A binder for this site has to cover greasy helix and strand surfaces while also satisfying the exposed backbone and charged side chains of nearby loops. The target was a deazaflavin-dependent oxidoreductase of the nitroreductase family, from Geodermatophilaceae.

Target sequence: MPAAFAVTNRLANPVLRRVLRSPLGARVGRRLAVVRYTGRRTGRPHELVVQYVRDGSTVWILVGAAERKTWWRNLTEPADVELWVAGAHLRARAVAVEGDAAGLATYRAVVPAAPADPAGVVLVRADVVAG

Starting minibinder, 67 residues: SRPERIKALLRRMIARTQRAIARAERRGDERRARRLKRILAVLVAMLVILMAATGGNVADVLQIAND

Predicted structure:
């Protein structure tokens, strides 16, 4: 994936967030979601567009290029988050995990282009909270 | 394949638009640059949606420069 997308991600994120929160999100957002989490230092809400794989009540999120990103460090301890997945607004308990071979295998079954070696790979595991 | 042809077209349109933005910025044409950036935002969003829908990995380009 070219680095050029990193520059344009800022421009596309508002468009993607609007689409994914709209009724169109049920159709076009089968592999993209919005995550809302609370910044641990600021106490403020933040929202991101993520790629995800759902396995039952678990939503797996790959933190691509994790060493260049800070958001996942807010989830090194389990925390409550909100998700907009396939048109549904869900609550989940999320935690960042590194080197999780089983989680990565589940993710790669849907996204074969994801990294093959779990070493150094960060995933966010979000378990959807019933009711 | 058809999805790969559409991806290639979107990539070409993105590159063309990026070059046009750079030109507008060098000339100080702020109004044109803003208009072109709106077009670019839509094109990139379309490509990201298509790549994700067809098994592509877009995680690296997402979640950077978070609000």
């Amino acid at each position: 994936m070219p680095a050029a997308f990193a520059v344009t991600n800022r421009l596309a994120n508002p468009v993607l967030r609007r689409v994914l929160r709209s009724p169109l999100g049920a159709r076009v957002g089968r592999r993209l979601a919005v995550v809302r989490y609370t910044g641990r230092r600021t106490g403020r809400p933040h929202e991101l567009v993520v790629q995800y794989v759902r396995d039952g009540s678990t939503v797996w999120i790959l933190v691509g290029a994790a060493e260049r990103k800070t958001w996942w460090r807010n989830l090194t301890e389990p925390a409550d988050v909100e998700l907009w997945v396939a048109g549904a607004h869900l609550r989940a308990r999320a935690v960042a995990v590194e080197g999780d071979a089983a989680g990565l295998a589940t993710y790669r079954a849907v996204v074969p282009a994801a990294p093959a070696d779990p070493a150094g790979v960060v995933l966010v595991r979000a378990d959807v909270v019933a009711g | 394949s058809r999805p790969e042809r559409i991806k290639a077209l979107l990539r070409r349109m993105i590159a063309r638009t990026q070059r046009a933005i750079a030109r507008a910025e060098r000339r100080g044409d702020e109004r044109r640059a803003r208009r072109l950036k709106r077009i670019l935002a839509v094109l990139v969003a379309m490509l990201v949606i298509l790549m994700a829908a067809t098994g592509g990995n877009v995680a690296d380009v997402l979640q950077i420069a978070n609000d």

All structures and rankings here came from computation, and no affinity was measured. Each mutant was compared with the parent, meaning the best design up to that point.

With A45E and D60N installed, the binder was predicted to be inferior. In its second helix, E45 kept target L16 but lost V15, and in its tail loop, N60 lost a backbone hydrogen bond to target K69. Either adding charge to a greasy patch or removing it near a lysine could have been responsible.

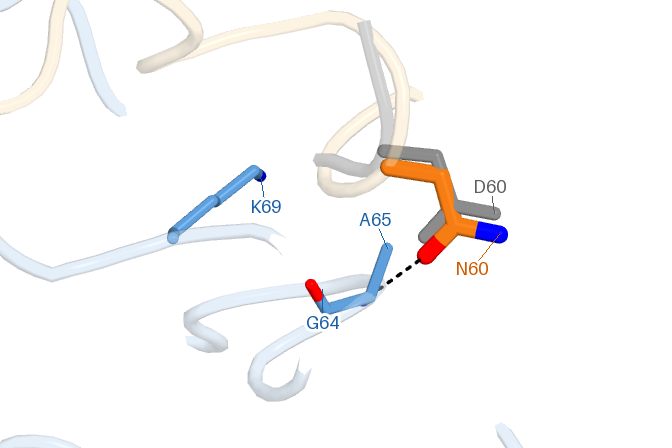
D60N beside target G64, A65 and K69, with the old side chain gray, the new one orange and the target blue. These views use one predicted model apiece and draw its polar contacts as dashes; the text goes by what most predictions agree on, which may be fewer bonds.

The A41G mutant was classed as enhancing predicted affinity and became the parent. The helical alanine had rested on target L11, whereas glycine only grazed L11, A12 and V15. Binder Q63 gained a hydrogen bond to target K69, so losing the methyl perhaps let the binder settle differently.

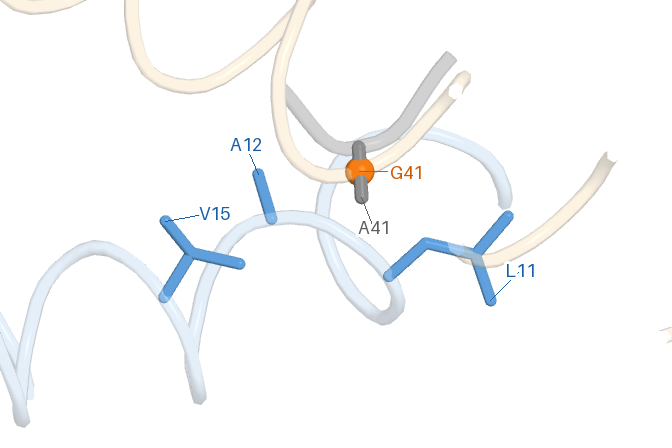
A41G with target L11, A12 and V15.

Modelled in complex, K37V with D60F seemed a weaker binder. Valine preserved the helix's contact with target L11, but phenylalanine gave up the hydrogen bonds to target A65 and K69 and hardly engaged that loop, making it the likelier culprit.

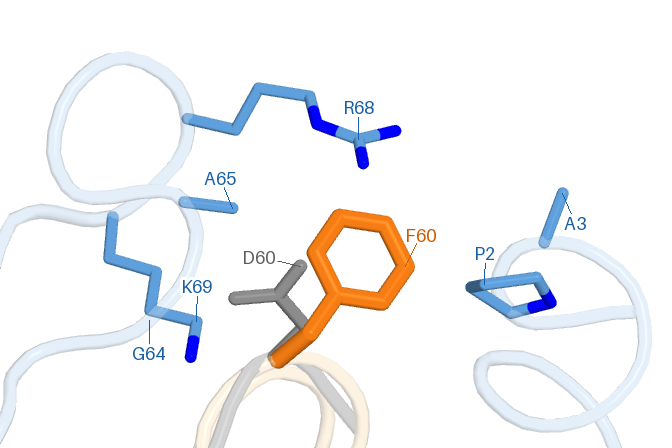
D60F with target G64, A65, R68 and K69.

For V44G plus L62V versus the parent, the predicted advantage went to the mutant, and both swaps were kept. G44 surrendered most of its packing against target T8 and A12, while V62 in the tail held target V49 and V50 but released Q51 and K69. Binder Q18 gained a hydrogen bond to the target's A4 backbone. Less bulk may have improved the fit, though neither swap was tested alone.

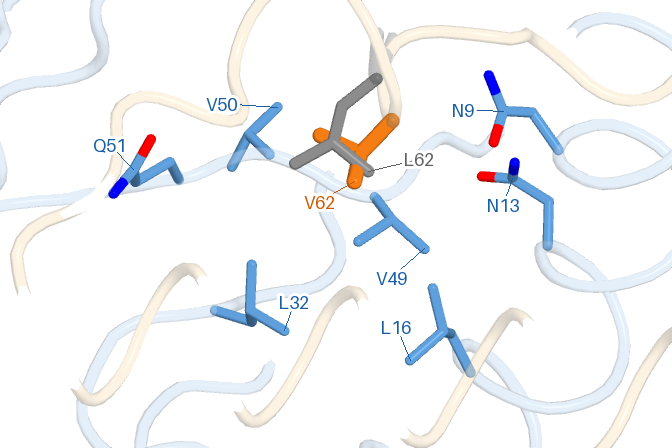
L62V with target V49, V50 and Q51.

Once A52Y was made, the modelled grip was far looser. Alanine, late in the second helix, had nestled against target L32. Tyrosine instead met target R30 and R31, hydrogen bonding to the latter's backbone. The ring was probably too large for the space the methyl had filled.

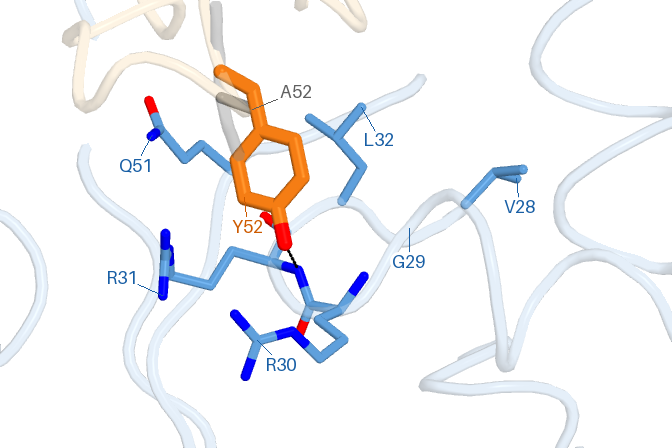
A52Y with target R30, R31 and L32.

Taken alone, Q63Y was predicted to bind less tightly. The tail's glutamine had hydrogen bonded to target K69, W71 and the backbone of L62 and G64. Tyrosine left all of these for target N9 and N13, presumably unable to imitate a compact amide that both donates and accepts hydrogen bonds.

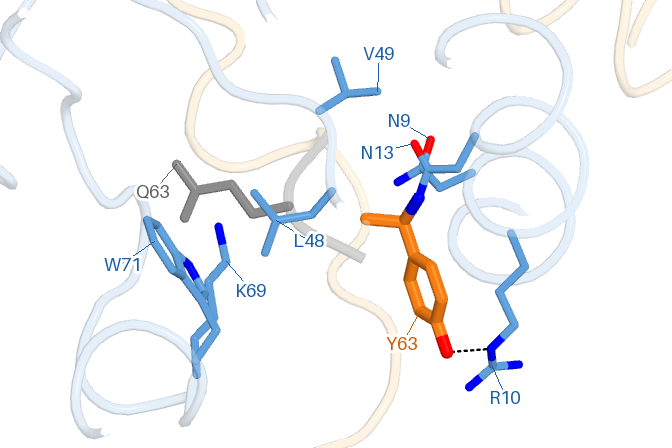
Q63Y with target N9, N13, K69 and W71.

With N57F and A65L installed, the binder was computed to be equivalent, so the parent stayed. F57 extended the loop's contacts from target A113 and A114 to L62, V111 and P115, but binder A59 lost target L62. Position 65 found no steady partner before or after. The extra hydrophobic contact brought no net reward.

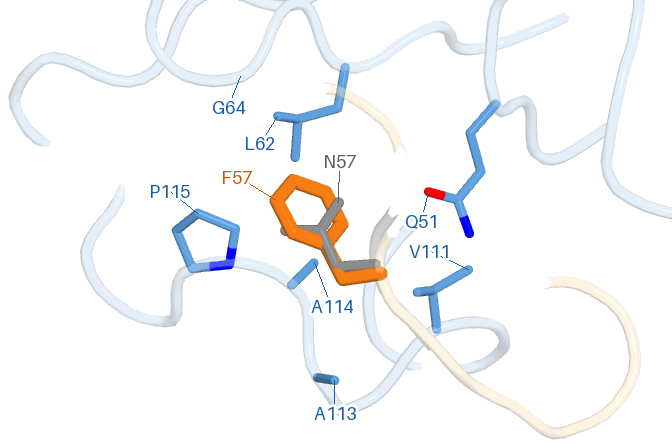
N57F with target L62, V111, A113, A114 and P115.

The N66D mutant was classed as neutral for predicted affinity and was set aside. This tail residue went from brushing target H46 and E47 to brushing Y37, probably too peripheral for its charge to matter.

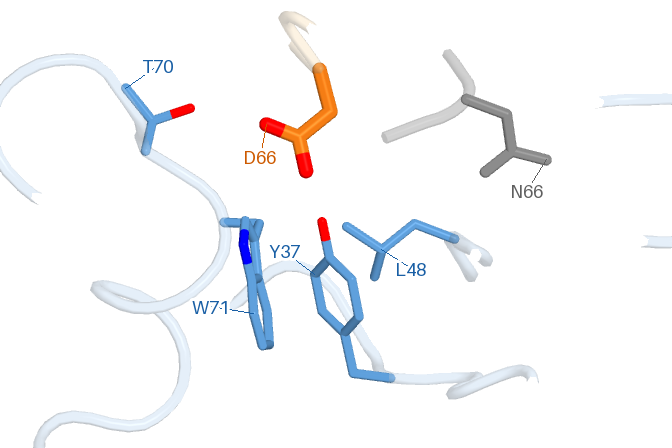
N66D near target Y37, T70 and W71, with the old binder overlaid on the new pose.

In the modelled complex, I14Y appeared to weaken binding. Isoleucine in the first helix had only skimmed target T8, while tyrosine hydrogen bonded to it and leaned on F5. However, binder Q18 lost its bonds to target A4 and T8, suggesting that the new contacts displaced more useful ones.

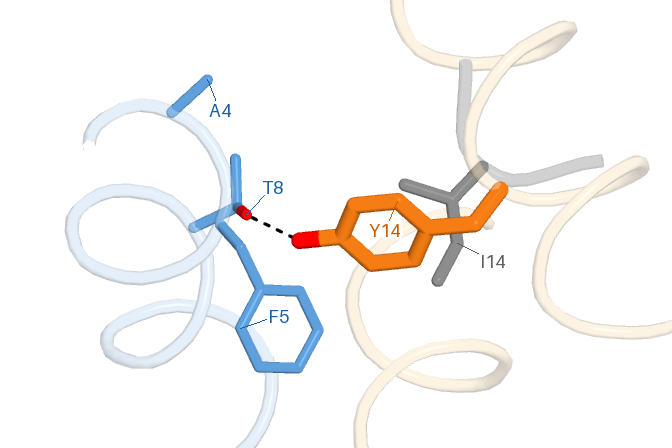
I14Y with target A4, F5 and T8.

N66V against the parent was a predicted tie, and asparagine stayed. Valine, like asparagine, scarcely reached target H46, so its hydrophobic surface apparently had little to cover.

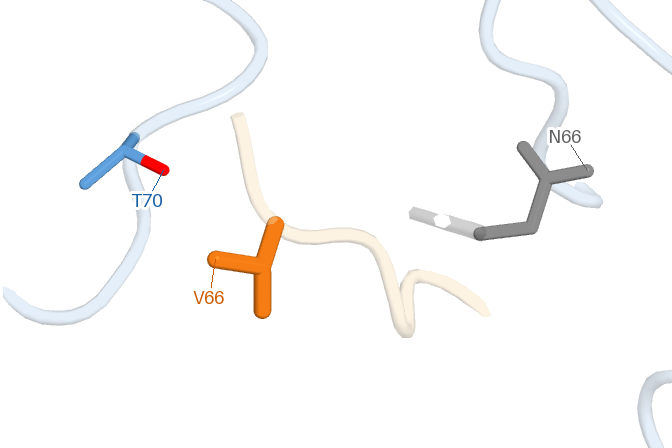
N66V near target T70, with the old binder overlaid on the new pose.

Once V61M and A65E were made, the predicted grip tightened, and both were carried forward. M61 lay against target N9 as valine had. Position 65, previously unengaged, now packed against target K69 and W71 and hydrogen bonded to T70 and the backbone of T70 and W71. Binder D60 also gained a salt bridge to target R68, although Q63 let go of K69. A carboxylate suits backbone amides in a basic region, but methionine may share the credit.

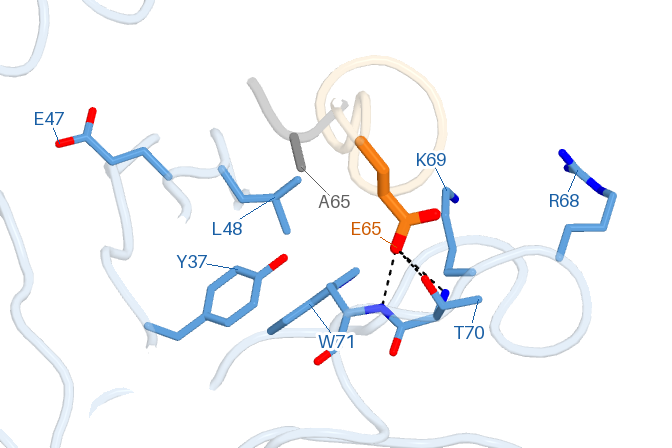
A65E with target R68, K69, T70 and W71.

Taken together, A59Y and Q63K were expected to bind far less tightly. Y59 retained backbone bonding to target Q51, but lysine kept none of glutamine's network around target W71. The pose shifted, and binder D60 lost its bridge to target R68. A positive charge was plausibly unwelcome beside that basic loop, though tyrosine's bulk may have contributed.

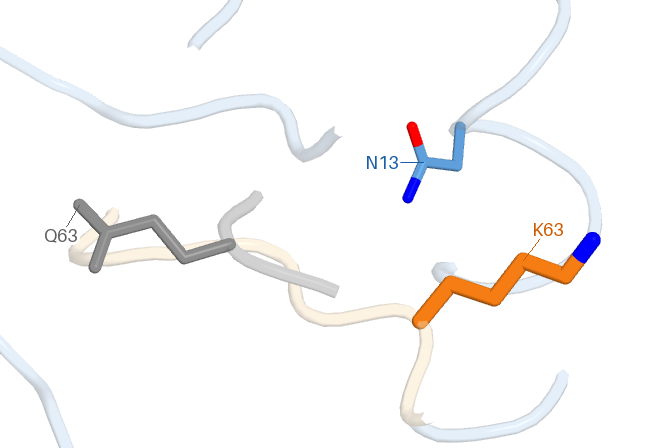
Q63K near target N13, with the old binder overlaid on the new pose.

With G44Y and D60Q installed, the binder was predicted to be far inferior. Y44 pressed against target T8, N9 and A12, while binder I14, Q18 and M61 lost contacts with that helix, as though wedged away. Neutral Q60 also forfeited the salt bridges to target R68 and K69. Either swap could have been costly.

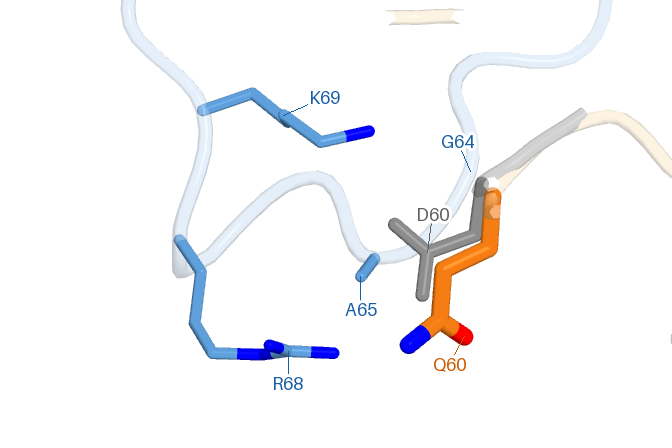
D60Q with target G64, A65, R68 and K69.

The A53Y mutant fell in the neutral class for computed affinity and was not kept. Alanine had barely reached target R31, and tyrosine only grazed R30 and R31. Unlike its neighbour at 52, this helix position seemed to have room for a ring.

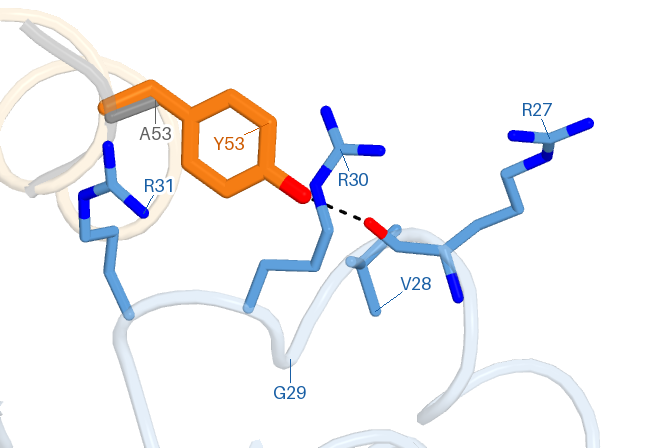
A53Y with target R30 and R31.

Modelled with the target, I49S plus N57V looked weaker. Valine preserved the loop's contacts with target A113 and A114, but serine lost the helix's packing against L16 and V28. That pointed to I49S, since a small hydroxyl side chain covers a greasy patch poorly.

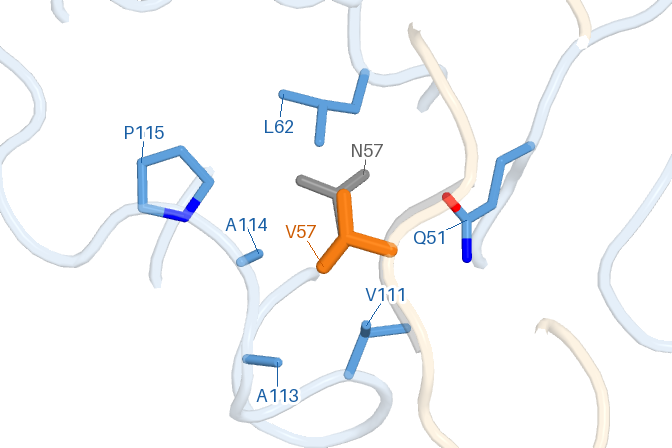
N57V with target A113, A114 and P115.

For D60G plus Q63S versus the parent, the predicted advantage lay with the parent. Glycine could not bridge to target R68 and K69. S63 still touched target W71 and paired its backbone with V49, but was apparently too short to reproduce glutamine's hydrogen bonds.

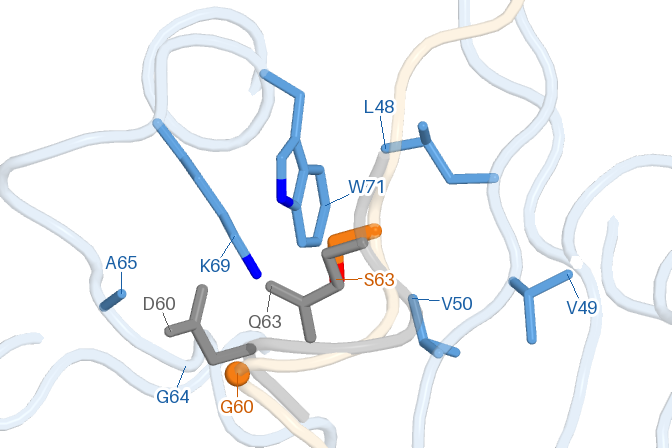
Q63S and D60G with target V49, G64, K69 and W71.

Once N57D and M61L were made, the modelled grip was about the same, and neither was retained. D57 still met target A113 and A114, and L61 still met N9, consistent with fairly tolerant loop positions.

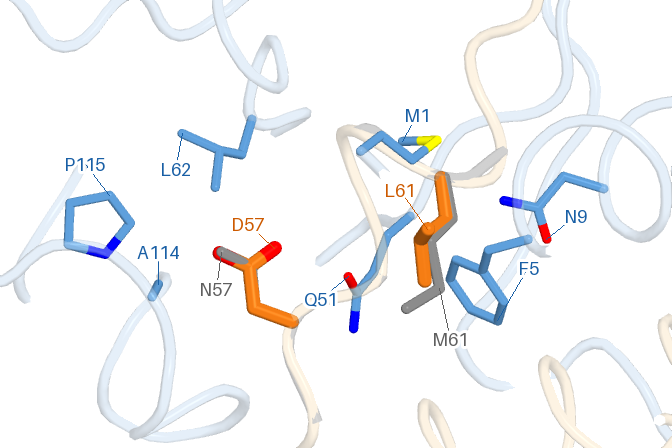
N57D and M61L with target N9, Q51 and A114.

Taken alone, V62D was computed to bind less tightly. Valine had covered target V49 and V50, whereas aspartate turned toward G64, K69 and W71, forming hydrogen bonds and a salt bridge. The pose shifted, and binder I14, N57 and D60 lost contacts. The polar gains apparently could not repay the lost hydrophobic seating.

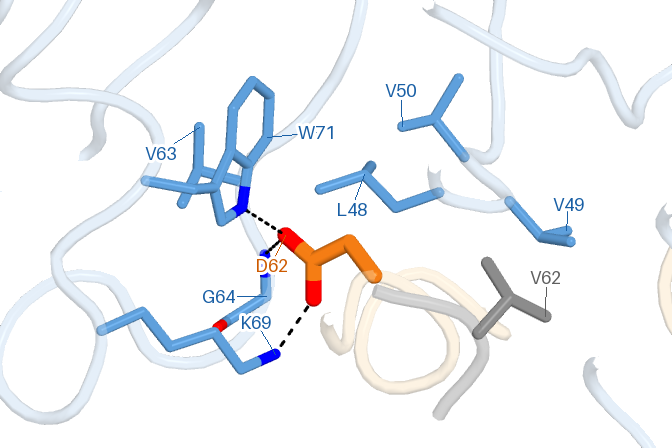
V62D near target V49, V50, K69 and W71, with the old binder overlaid on the new pose.

With Q18H installed, the binder was predicted to be equivalent, so glutamine stayed. Histidine preserved the first helix's hydrogen bonds to target T8 and the A4 backbone, and its added packing against A4 and V7 brought no evident benefit.

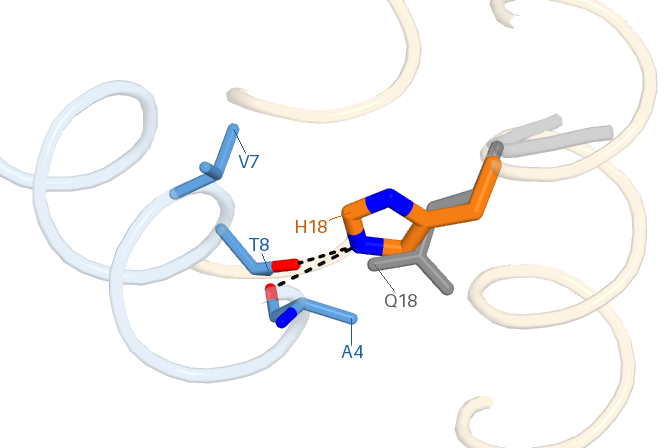
Q18H with target A4, V7 and T8.

The best design overall carried A41G, G44 from V44G, V61M, L62V and A65E. It ranked far above the start in predicted binding, and its interface was modelled with confidence.

Final sequence: SRPERIKALLRRMIARTQRAIARAERRGDERRARRLKRILGVLGAMLVILMAATGGNVADMVQIEND

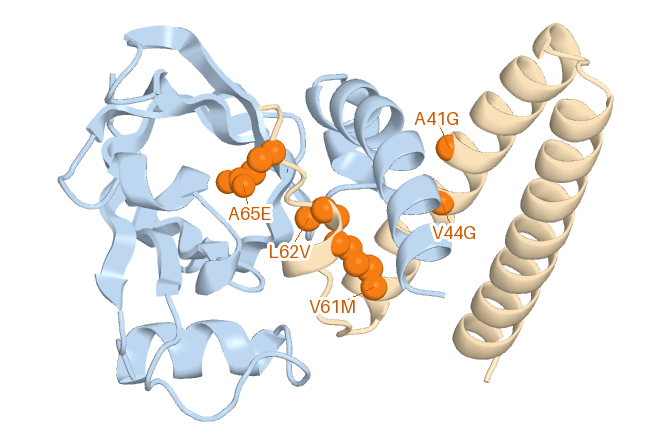
The final complex, with the target pale blue, the binder pale orange and side chains that differ from the start as orange spheres.

The predictions favored a second helix with little bulk facing target T8, L11 and A12: glycine at 41 and, judging from paired swaps, at 44. Further along, they favored nonpolar A45 and I49 against target V15, L16 and V28, and a small A52 against L32. On the first helix, either glutamine or histidine at 18 supplied hydrogen bonds to target A4 and T8.

In the tail, the preferred design bonded its backbone to target Q51, set a compact hydrophobe at 62 on V49 and V50, and used Q63 to bond to target W71 and nearby backbone. Acids at 60 and 65 complemented the target's R68 to W71 stretch. Binder positions 53, 57 and 66 looked forgiving. The things to avoid were tyrosine at 14, 52 or 63 and aspartate at 62, and probably also bulk at 44, polar residues at 45 or 49, and any loss of D60 or Q63.